# Side-chain swaps in a minibinder against a Clostridium heavy-metal-associated domain-containing protein

The target is a heavy-metal-associated domain-containing protein from Clostridium.

Target sequence: MIDAKIYGLVYTKRIKILHSIEGRVRIKLPDLDKIPEKYKVHEEDVIKAVRMLKGIKDTSVNYVIGTCIINYDSNIITADKILRWIKRIIKVNIDNIKLYEHYGETNPKQVINIVEEQLKLEIKNI

Starting minibinder: MEEERNKKFLRTIVRLLKAGSFWARFLAHIYFDLYEFSPDGKDNPFYYEIMKKLLKAKSPEELEEILKEL

The predicted pose of the binder on its target:
Amino acid sequence: MIDAKIYGLVYTKRIKILHSIEGRVRIKLPDLDKIPEKYKVHEEDVIKAVRMLKGIKDTSVNYVIGTCIINYDSNIITADKILRWIKRIIKVNIDNIKLYEHYGETNPKQVINIVEEQLKLEIKNI
Amino acid sequence: MEEERNKKFLRTIVRLLKAGSFWARFLAHIYFDLYEFSPDGKDNPFYYEIMKKLLKAKSPEELEEILKEL
């Protein structure tokens, strides 16, 4: 049986900051570069989740090299806090893999809403 | 026992790929990475190769064609 907690620990430890300057951070997301471009549906869900954190100015994903670039207000948040938030978003989605598996095709909006409500709770403790 | 575990991995990956959202596809790739890491994943090339093929499918139509081969 696959344990979602084990998934979360293994995957999130592989997330790396590749480059960081004041106001801009580039983060490597393992396996992101393996998703074919035609399957990049709902990229806005990723951007929306990242932008829930106050201080984020702009977010972009580079699927060719598997990175996420984030511009932020360094007076409000830090790159370390952004990294913690990205890990938390991914952990919440990994923890909900069964929702995606069983309801993602038939009830996609409901799955998204459940995950978003969990993220709203998680952001209070970032 | 090994065969049933392999079938469960394949089933989960197929369901995630059919869900089609960014997160579902991202999770399918992460789930396959864990399969590759497990001792059981390397011992059955049929399941390993079919899952790799499914993850590389570029469209829903290609996904369904691969599934017809099962």

All structures and binding outcomes described here come from computation, and none has been measured experimentally.

## Round 1: Phe26→Trp, Leu27→Ile, Tyr31→Ser

All three swaps fall in binder helix 2. Phe26 rests against target Tyr11, Leu32 and Ile35, Leu27 against target Asn93, Ile94, Ile97 and Tyr100, and Tyr31 against target Ile97.

Predicted affinity is far lower, so the starting design remains the incumbent. The variant cannot be placed reliably on the target. A larger ring, altered branching and a small polar side chain could each disturb this mostly hydrophobic surface.

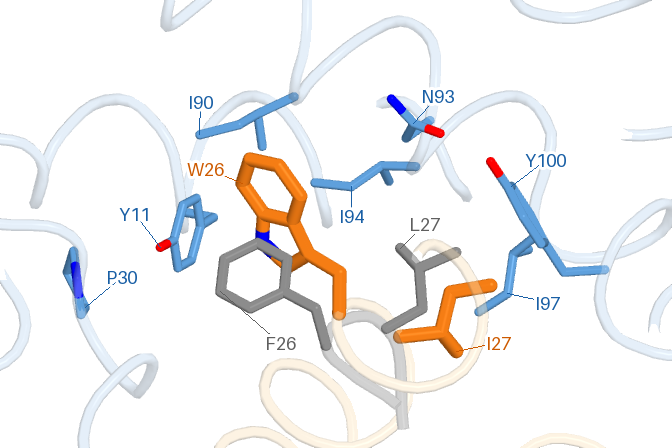
Phe26→Trp and Leu27→Ile overlaid on the incumbent's pose, with old side chains gray, new ones orange and target residues, including Tyr11, Ile94 and Ile97, blue. Only one of the repeated predictions is pictured each time, with dashes for its possible hydrogen bonds; the description keeps to bonds found in a majority of the models.

## Round 2: Ala19→Arg, His29→Asp

Ala19, in binder helix 1, sits against target Gly104, while His29 in helix 2 touches target Lys34.

The pair ranks far below the incumbent, and its binding mode is uncertain. Arginine may not fit where a methyl group meets the target's backbone, and aspartate may be repelled by nearby target Asp31.

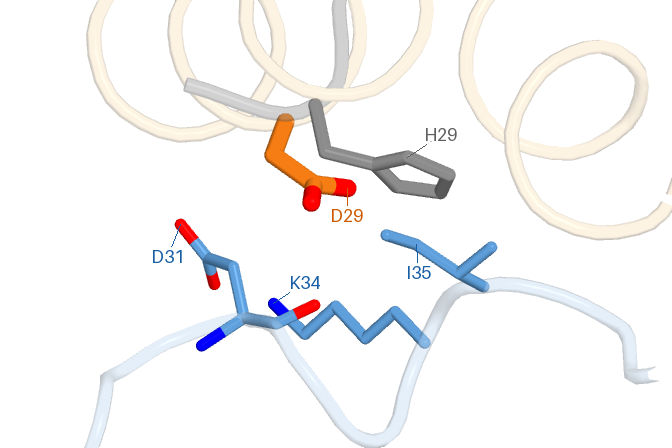
His29→Asp superimposed on the incumbent's pose, beside target Asp31, Lys34 and Ile35.

## Round 3: Asp33→His, Leu55→Val

Binder Asp33, in helix 2, forms a salt bridge with target Arg14 but also lies near the like-charged target Asp31. Leu55 in helix 3 only grazes target Pro36.

These swaps are expected to reduce affinity. His33 finds no stable partner, and Val55 merely brushes target Lys38. Binder Lys18 gains a salt bridge to target Glu105, while binder Phe26 loses target Ile35. Losing the bridge to Arg14 plausibly costs more than relieving the repulsion gains.

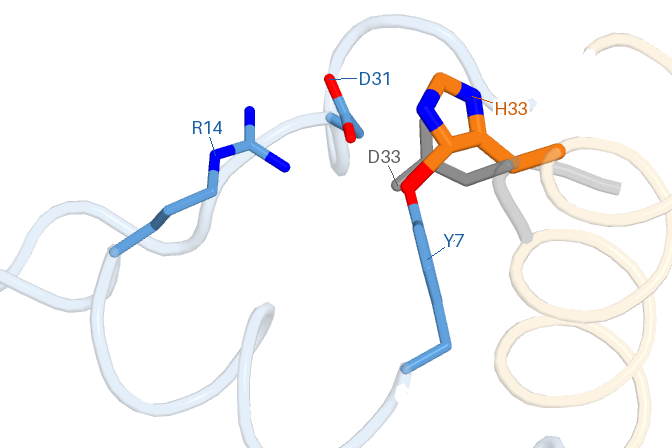
Asp33→His with target Tyr7, Arg14 and Asp31.

## Round 4: Ser21→Phe, Asp33→Leu, Ala57→Ser

Binder Ser21 and Ala57 are peripheral loop residues, the first near target Tyr100 and the second near target Pro36 and Tyr39. Asp33 pairs with target Arg14.

The combination is computed to be strongly unfavorable and yields no dependable complex. Leucine cannot form the salt bridge, though a bulky phenylalanine in the short loop could also be responsible.

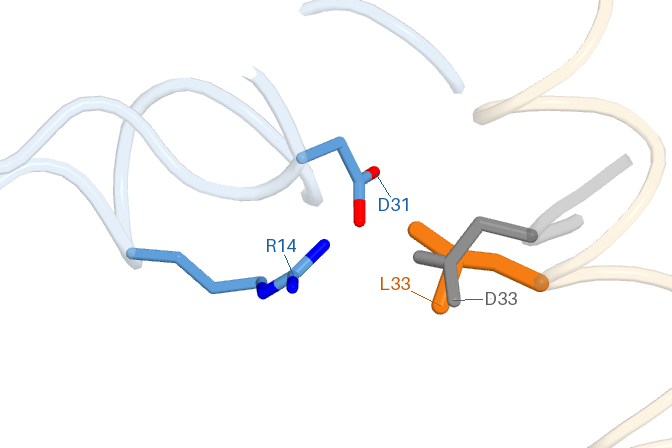
Asp33→Leu overlaid on the incumbent's pose, with target Arg14 and Asp31.

## Round 5: Phe9→Val, Arg25→Trp, Leu63→Tyr

Arg25, in binder helix 2, leans on target Tyr39. Neither Phe9 in helix 1 nor Leu63 in helix 4 touches the target consistently.

The variant ranks lower. Trp25 spreads across target Lys34, Ile35, Pro36 and Tyr39, binder Tyr63 hydrogen-bonds to target Lys38, and Val9 stays unengaged. However, binder Phe22, Phe26 and His29 lose target Tyr63, Ile35 and Lys34, respectively. The large indole may make its contacts at its neighbors' expense.

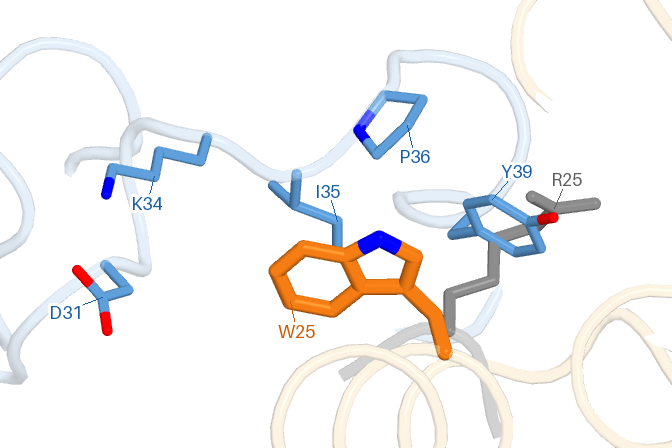
Arg25→Trp with target Lys34, Ile35, Pro36 and Tyr39.

## Round 6: Trp23→Asn, Ser59→Ile

Trp23, in binder helix 2, nestles among target Val46, Ile89, Ile90, Asn93 and Tyr100. Binder loop residue Ser59 has a backbone hydrogen bond with target Tyr39.

The change is predicted to be severely damaging, leaving no trustworthy contacts to read. Asparagine is probably too small and polar for the tryptophan's pocket, although the loop swap may contribute.

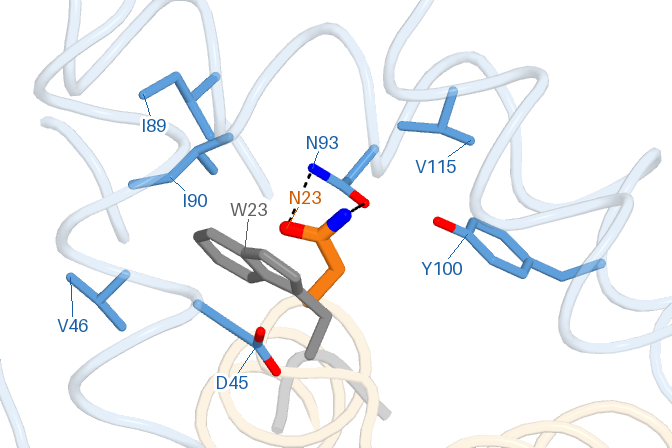
Trp23→Asn with target Val46, Ile89, Ile90, Asn93 and Tyr100.

## Round 7: Arg15→Ala, Leu16→Phe, Leu27→Gln

In binder helix 1, Arg15 forms a salt bridge with target Glu101, and Leu16 contacts target Ile97, Tyr100 and Glu101. Leu27 lies along the same target helix, from Asn93 to Tyr100.

Predicted affinity is much lower, and the binder's placement is unresolved. Plausible causes include the missing charge at 15, crowding at 16 and a polar amide among hydrophobic groups at 27.

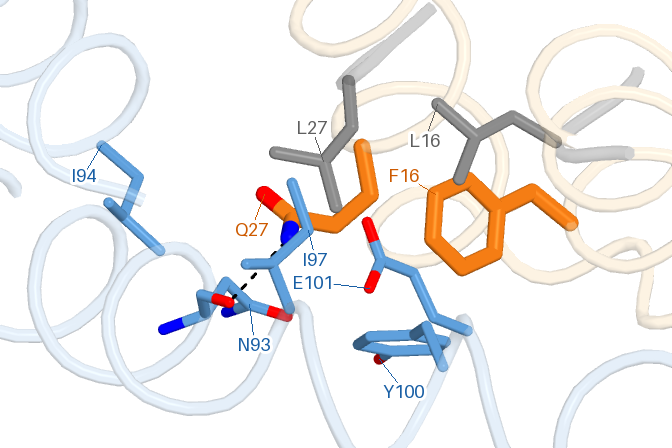
Leu27→Gln and Leu16→Phe with target Ile94, Ile97, Tyr100 and Glu101.

## Round 8: Trp23→Lys, Lys58→Glu

Binder Trp23 occupies the pocket around target Ile89 and Ile90, whereas loop residue Lys58 only skims target Lys38 and Tyr39.

This variant ranks far lower and has no well-defined bound arrangement. The pocket swap is the likelier cause, since burying a charge in place of an aromatic ring is usually costly, but it is not tested alone.

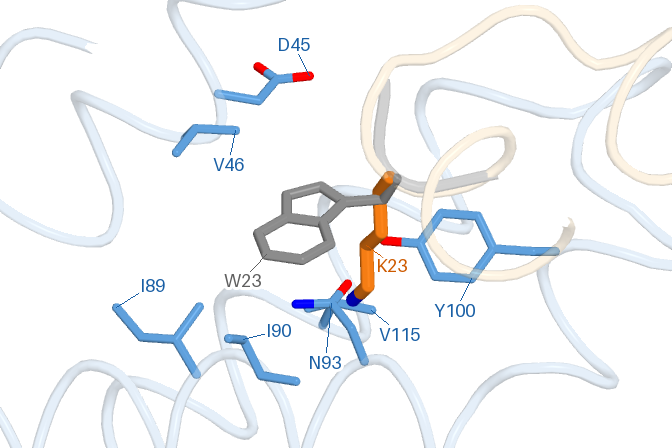
Trp23→Lys placed on the incumbent's pose, among target Val46, Ile89, Ile90 and Tyr100.

## Round 9: Leu16→Phe, Arg25→Ile, Ile30→Val

Binder Leu16 meets target Ile97, Tyr100 and Glu101. In helix 2, Arg25 meets target Tyr39, and Ile30 meets target Tyr7 and Tyr11.

Together the swaps are expected to reduce affinity sharply. No reliable structure shows why. Phenylalanine may crowd its site, valine shortens a hydrophobic contact, and isoleucine lacks arginine's reach.

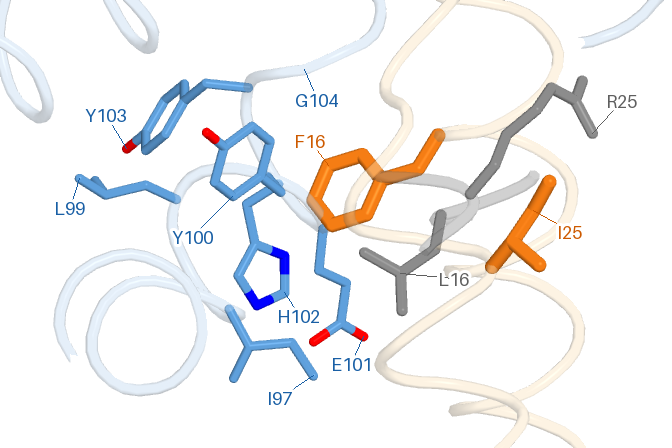
Leu16→Phe and Arg25→Ile overlaid on the incumbent's pose, with target Ile97, Tyr100 and Glu101.

## Round 10: Trp23→Ser, His29→Gln, Tyr31→Ser

Binder helix 2 gives up the rings of Trp23, in the pocket by target Ile89, His29, beside target Lys34, and Tyr31, over target Ile97.

The result is computed to be highly unfavorable, with no clear docking geometry. Smaller polar side chains presumably leave the target's hydrophobic surface uncovered.

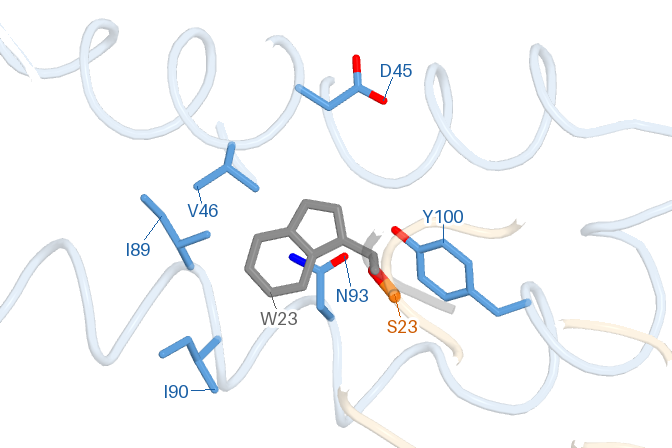
Trp23→Ser superimposed on the incumbent's pose, with target Val46, Ile89, Ile90 and Asn93.

## Round 11: Lys18→Arg, Tyr31→Ile

Lys18, in binder helix 1, makes only glancing contact with target Glu105. Binder Tyr31 rests on target Ile97.

Predicted affinity is higher, and both swaps pass into the new incumbent. Ile31 keeps target Ile97 and adds target Tyr7, while Arg18 remains marginal. Binder His29, Ile30 and Pro60 gain target Asp31, Ile94 and Lys38, respectively, although binder Leu16 loses target Ile97 and Phe22 loses target Tyr63. A compact hydrophobic residue at 31 may seat helix 2 better, but its effect is not separated from that of Arg18.

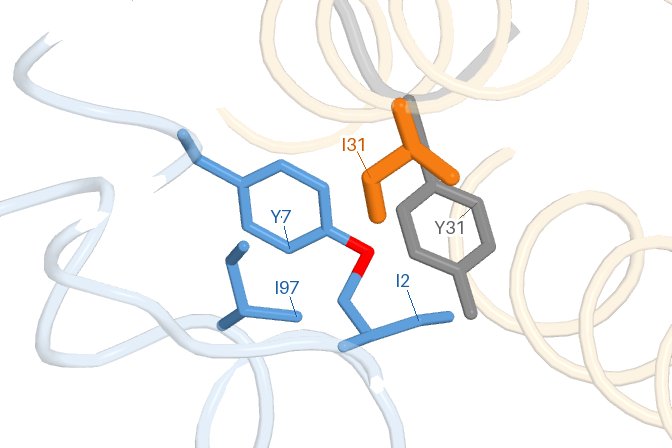
Tyr31→Ile with target Ile2, Tyr7 and Ile97.

## Round 12: Leu16→Phe, Phe22→Tyr

Binder Leu16 now touches target Tyr100 and Glu101. Phe22, at the start of helix 2, lies among target Leu32, Ile35 and Val46.

The pair is predicted to be very damaging, and the modelled complex is unreliable. Tyrosine's hydroxyl may be poorly accommodated among aliphatic side chains. Leu16→Phe also features in the steep losses of rounds 7 and 9, so either swap could be responsible.

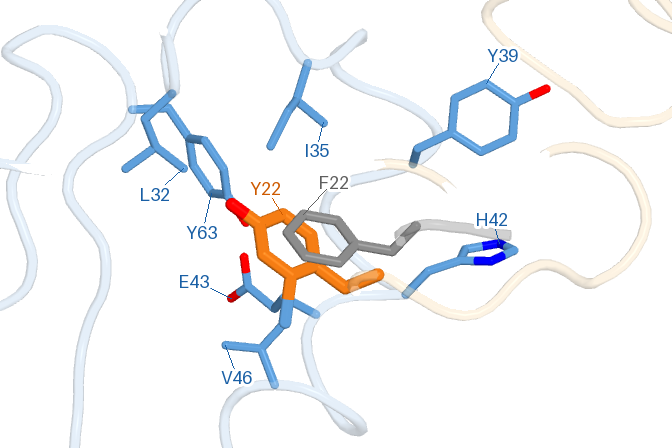
Phe22→Tyr with target Leu32, Ile35, Val46 and Tyr63.

## Round 13: Trp23→Tyr, Arg25→Leu, Asp33→Ile

Binder Trp23 fills the pocket bounded by target Val46 and Tyr100, Arg25 lies across target Pro36 and Tyr39, and Asp33 bridges to target Arg14.

The variant ranks far below the incumbent and cannot be positioned with confidence. Tyrosine may be an inadequate substitute for the larger indole, though the simultaneous removal of two charged residues clouds that reading.

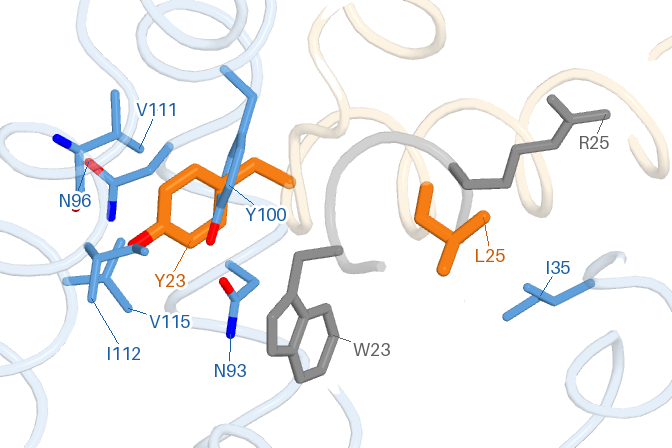
Trp23→Tyr and Arg25→Leu set on the incumbent's pose, with target Ile35, Asn93 and Tyr100.

## Round 14: Phe37→Ile, Lys58→Glu, Pro60→Arg

Phe37, late in binder helix 2, has no lasting target contact. Loop residue Lys58 touches target Pro36, and Pro60, opening helix 4, touches target Lys38.

This set is predicted to be advantageous, and all three swaps join the incumbent. Arg60 forms a salt bridge with target Glu105, Glu58 retains target Pro36, and Ile37 just reaches target Val10. The new charge pair is a plausible source of the gain, though no variant isolates it. The presence of Glu58 here also points toward Trp23→Lys as the main liability in round 8.

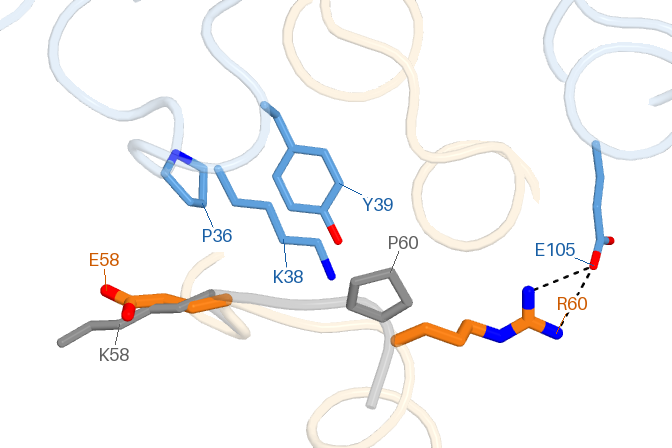
Lys58→Glu and Pro60→Arg with target Pro36, Lys38, Tyr39 and Glu105.

## Round 15: Arg15→Lys, Ile30→Leu, Leu34→Glu

Binder Arg15 pairs with target Glu101. In helix 2, Ile30 contacts target Tyr11 and Ile94, and Leu34 covers target Ile2 and Tyr7.

Predicted affinity is lower. Lys15 still touches target Glu101 but loses the salt bridge, while Leu30 keeps its partners and adds target Tyr7. Glu34 trades hydrophobic contact for a hydrogen bond to the backbone of target Asp3. The losses at binder positions 15 and 34 seem the likeliest explanation.

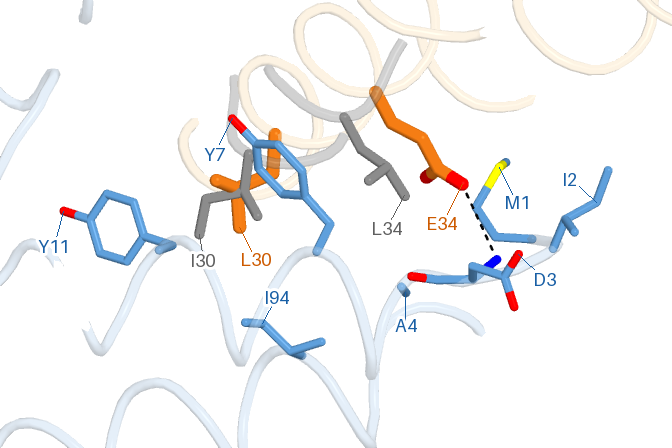
Leu34→Glu and Ile30→Leu with target Ile2, Asp3, Tyr7, Tyr11 and Ile94.

## Round 16: Ala24→Gly, Arg25→Glu, Asp33→Asn

In binder helix 2, Ala24 lightly touches target Tyr100, Arg25 rests on target Pro36 and Tyr39, and Asp33 pairs with target Arg14.

The swaps are computed to be unfavorable. Glu25 keeps the old contacts and adds target Ile35, but Gly24 has no steady partner and binder Glu58 loses target Pro36. Asn33 hydrogen-bonds to target Asp31 in place of the salt bridge. That exchange may be a poor one, and glycine may also loosen the helix.

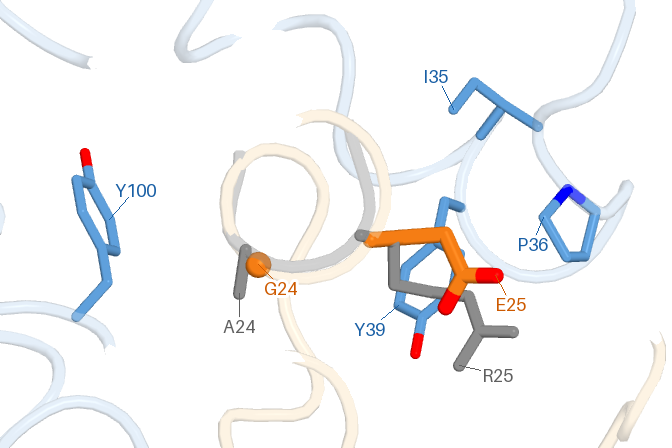
Arg25→Glu and Ala24→Gly with target Ile35, Pro36, Tyr39 and Tyr100.

## Round 17: Ile31→Met, Asp33→Glu, Leu34→Glu

Binder Ile31 spans target Tyr7 and Ile97, Asp33 engages target Arg14, and Leu34 lies on target Ile2 and Tyr7.

A large reduction in affinity is expected. Met31 barely reaches the former partners. Glu33 pairs with target Lys34 while staying near target Asp31, and Glu34 touches target Tyr7 and takes over the bridge to target Arg14. Farther away, binder Leu16, Phe22 and Arg25 lose target Glu101, Ile35 and Pro36, respectively. New salt bridges apparently do not compensate for the disturbed packing.

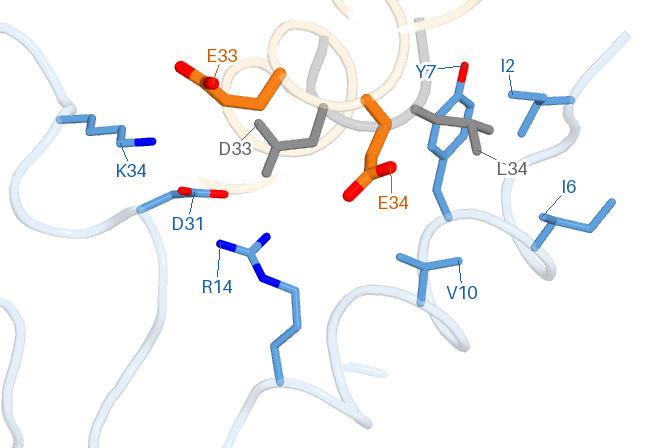
Leu34→Glu and Asp33→Glu with target Tyr7, Arg14, Asp31 and Lys34.

## Round 18: Leu16→Lys, Phe22→Val, Ile37→Phe

Binder Leu16 contacts target Tyr100 and Glu101, Phe22 contacts target Leu32 and Ile35, and Ile37 grazes target Val10.

The variant ranks far lower, with no credible bound structure. Because Phe37 occurs in earlier incumbents, the collapse more probably reflects the charge at 16 or the missing ring at 22.

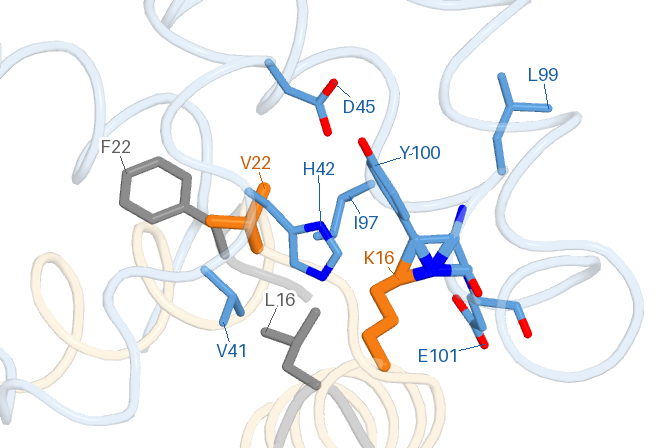
Phe22→Val and Leu16→Lys with target Val41, His42, Tyr100 and Glu101.

## The resulting design: Lys18→Arg, Tyr31→Ile, Phe37→Ile, Lys58→Glu, Pro60→Arg

The round 14 incumbent, which also carries the round 11 swaps, is the best design overall. It ranks far higher than the start, and its interface is confidently predicted.

Final sequence: MEEERNKKFLRTIVRLLRAGSFWARFLAHIIFDLYEISPDGKDNPFYYEIMKKLLKAESREELEEILKEL

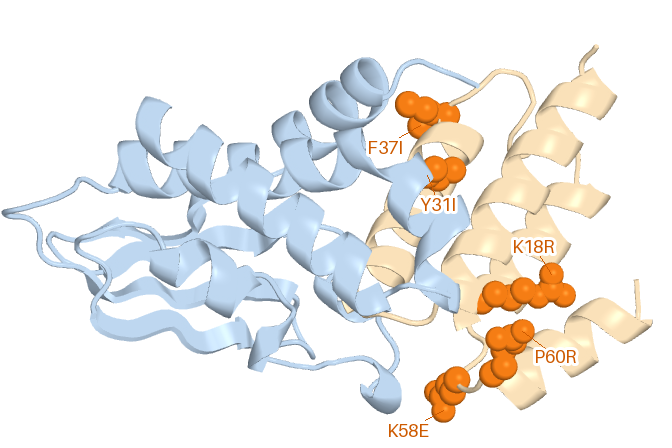
The whole final complex, with the target pale blue, the binder pale orange and side chains that differ from the start as orange spheres.

## What the predictions favor

Binder helix 2 carries the interface. The predictions favor tryptophan at 23 for the pocket around target Val46, Ile89 and Ile90, and phenylalanines at 22 and 26 near target Ile35. Aliphatic residues suit binder positions 27, 30, 31 and 34, which together cover target Ile2, Tyr7, Tyr11, Ile94 and Ile97. Helix 1 contributes leucine at 16 against target Tyr100 and a small residue at 19 opposite target Gly104.

Around this core, the favored charges are binder Arg15 for target Glu101, binder Asp33 for target Arg14, and binder Arg60 for target Glu105. Binder Arg25 lies across target Pro36 and Tyr39.

The predictions argue against replacing binder Trp23, Arg25 or Asp33, putting phenylalanine at 16, or placing polar groups at the hydrophobic positions, even when they make new hydrogen bonds or salt bridges. Because every round combines swaps, each single-position preference remains an inference.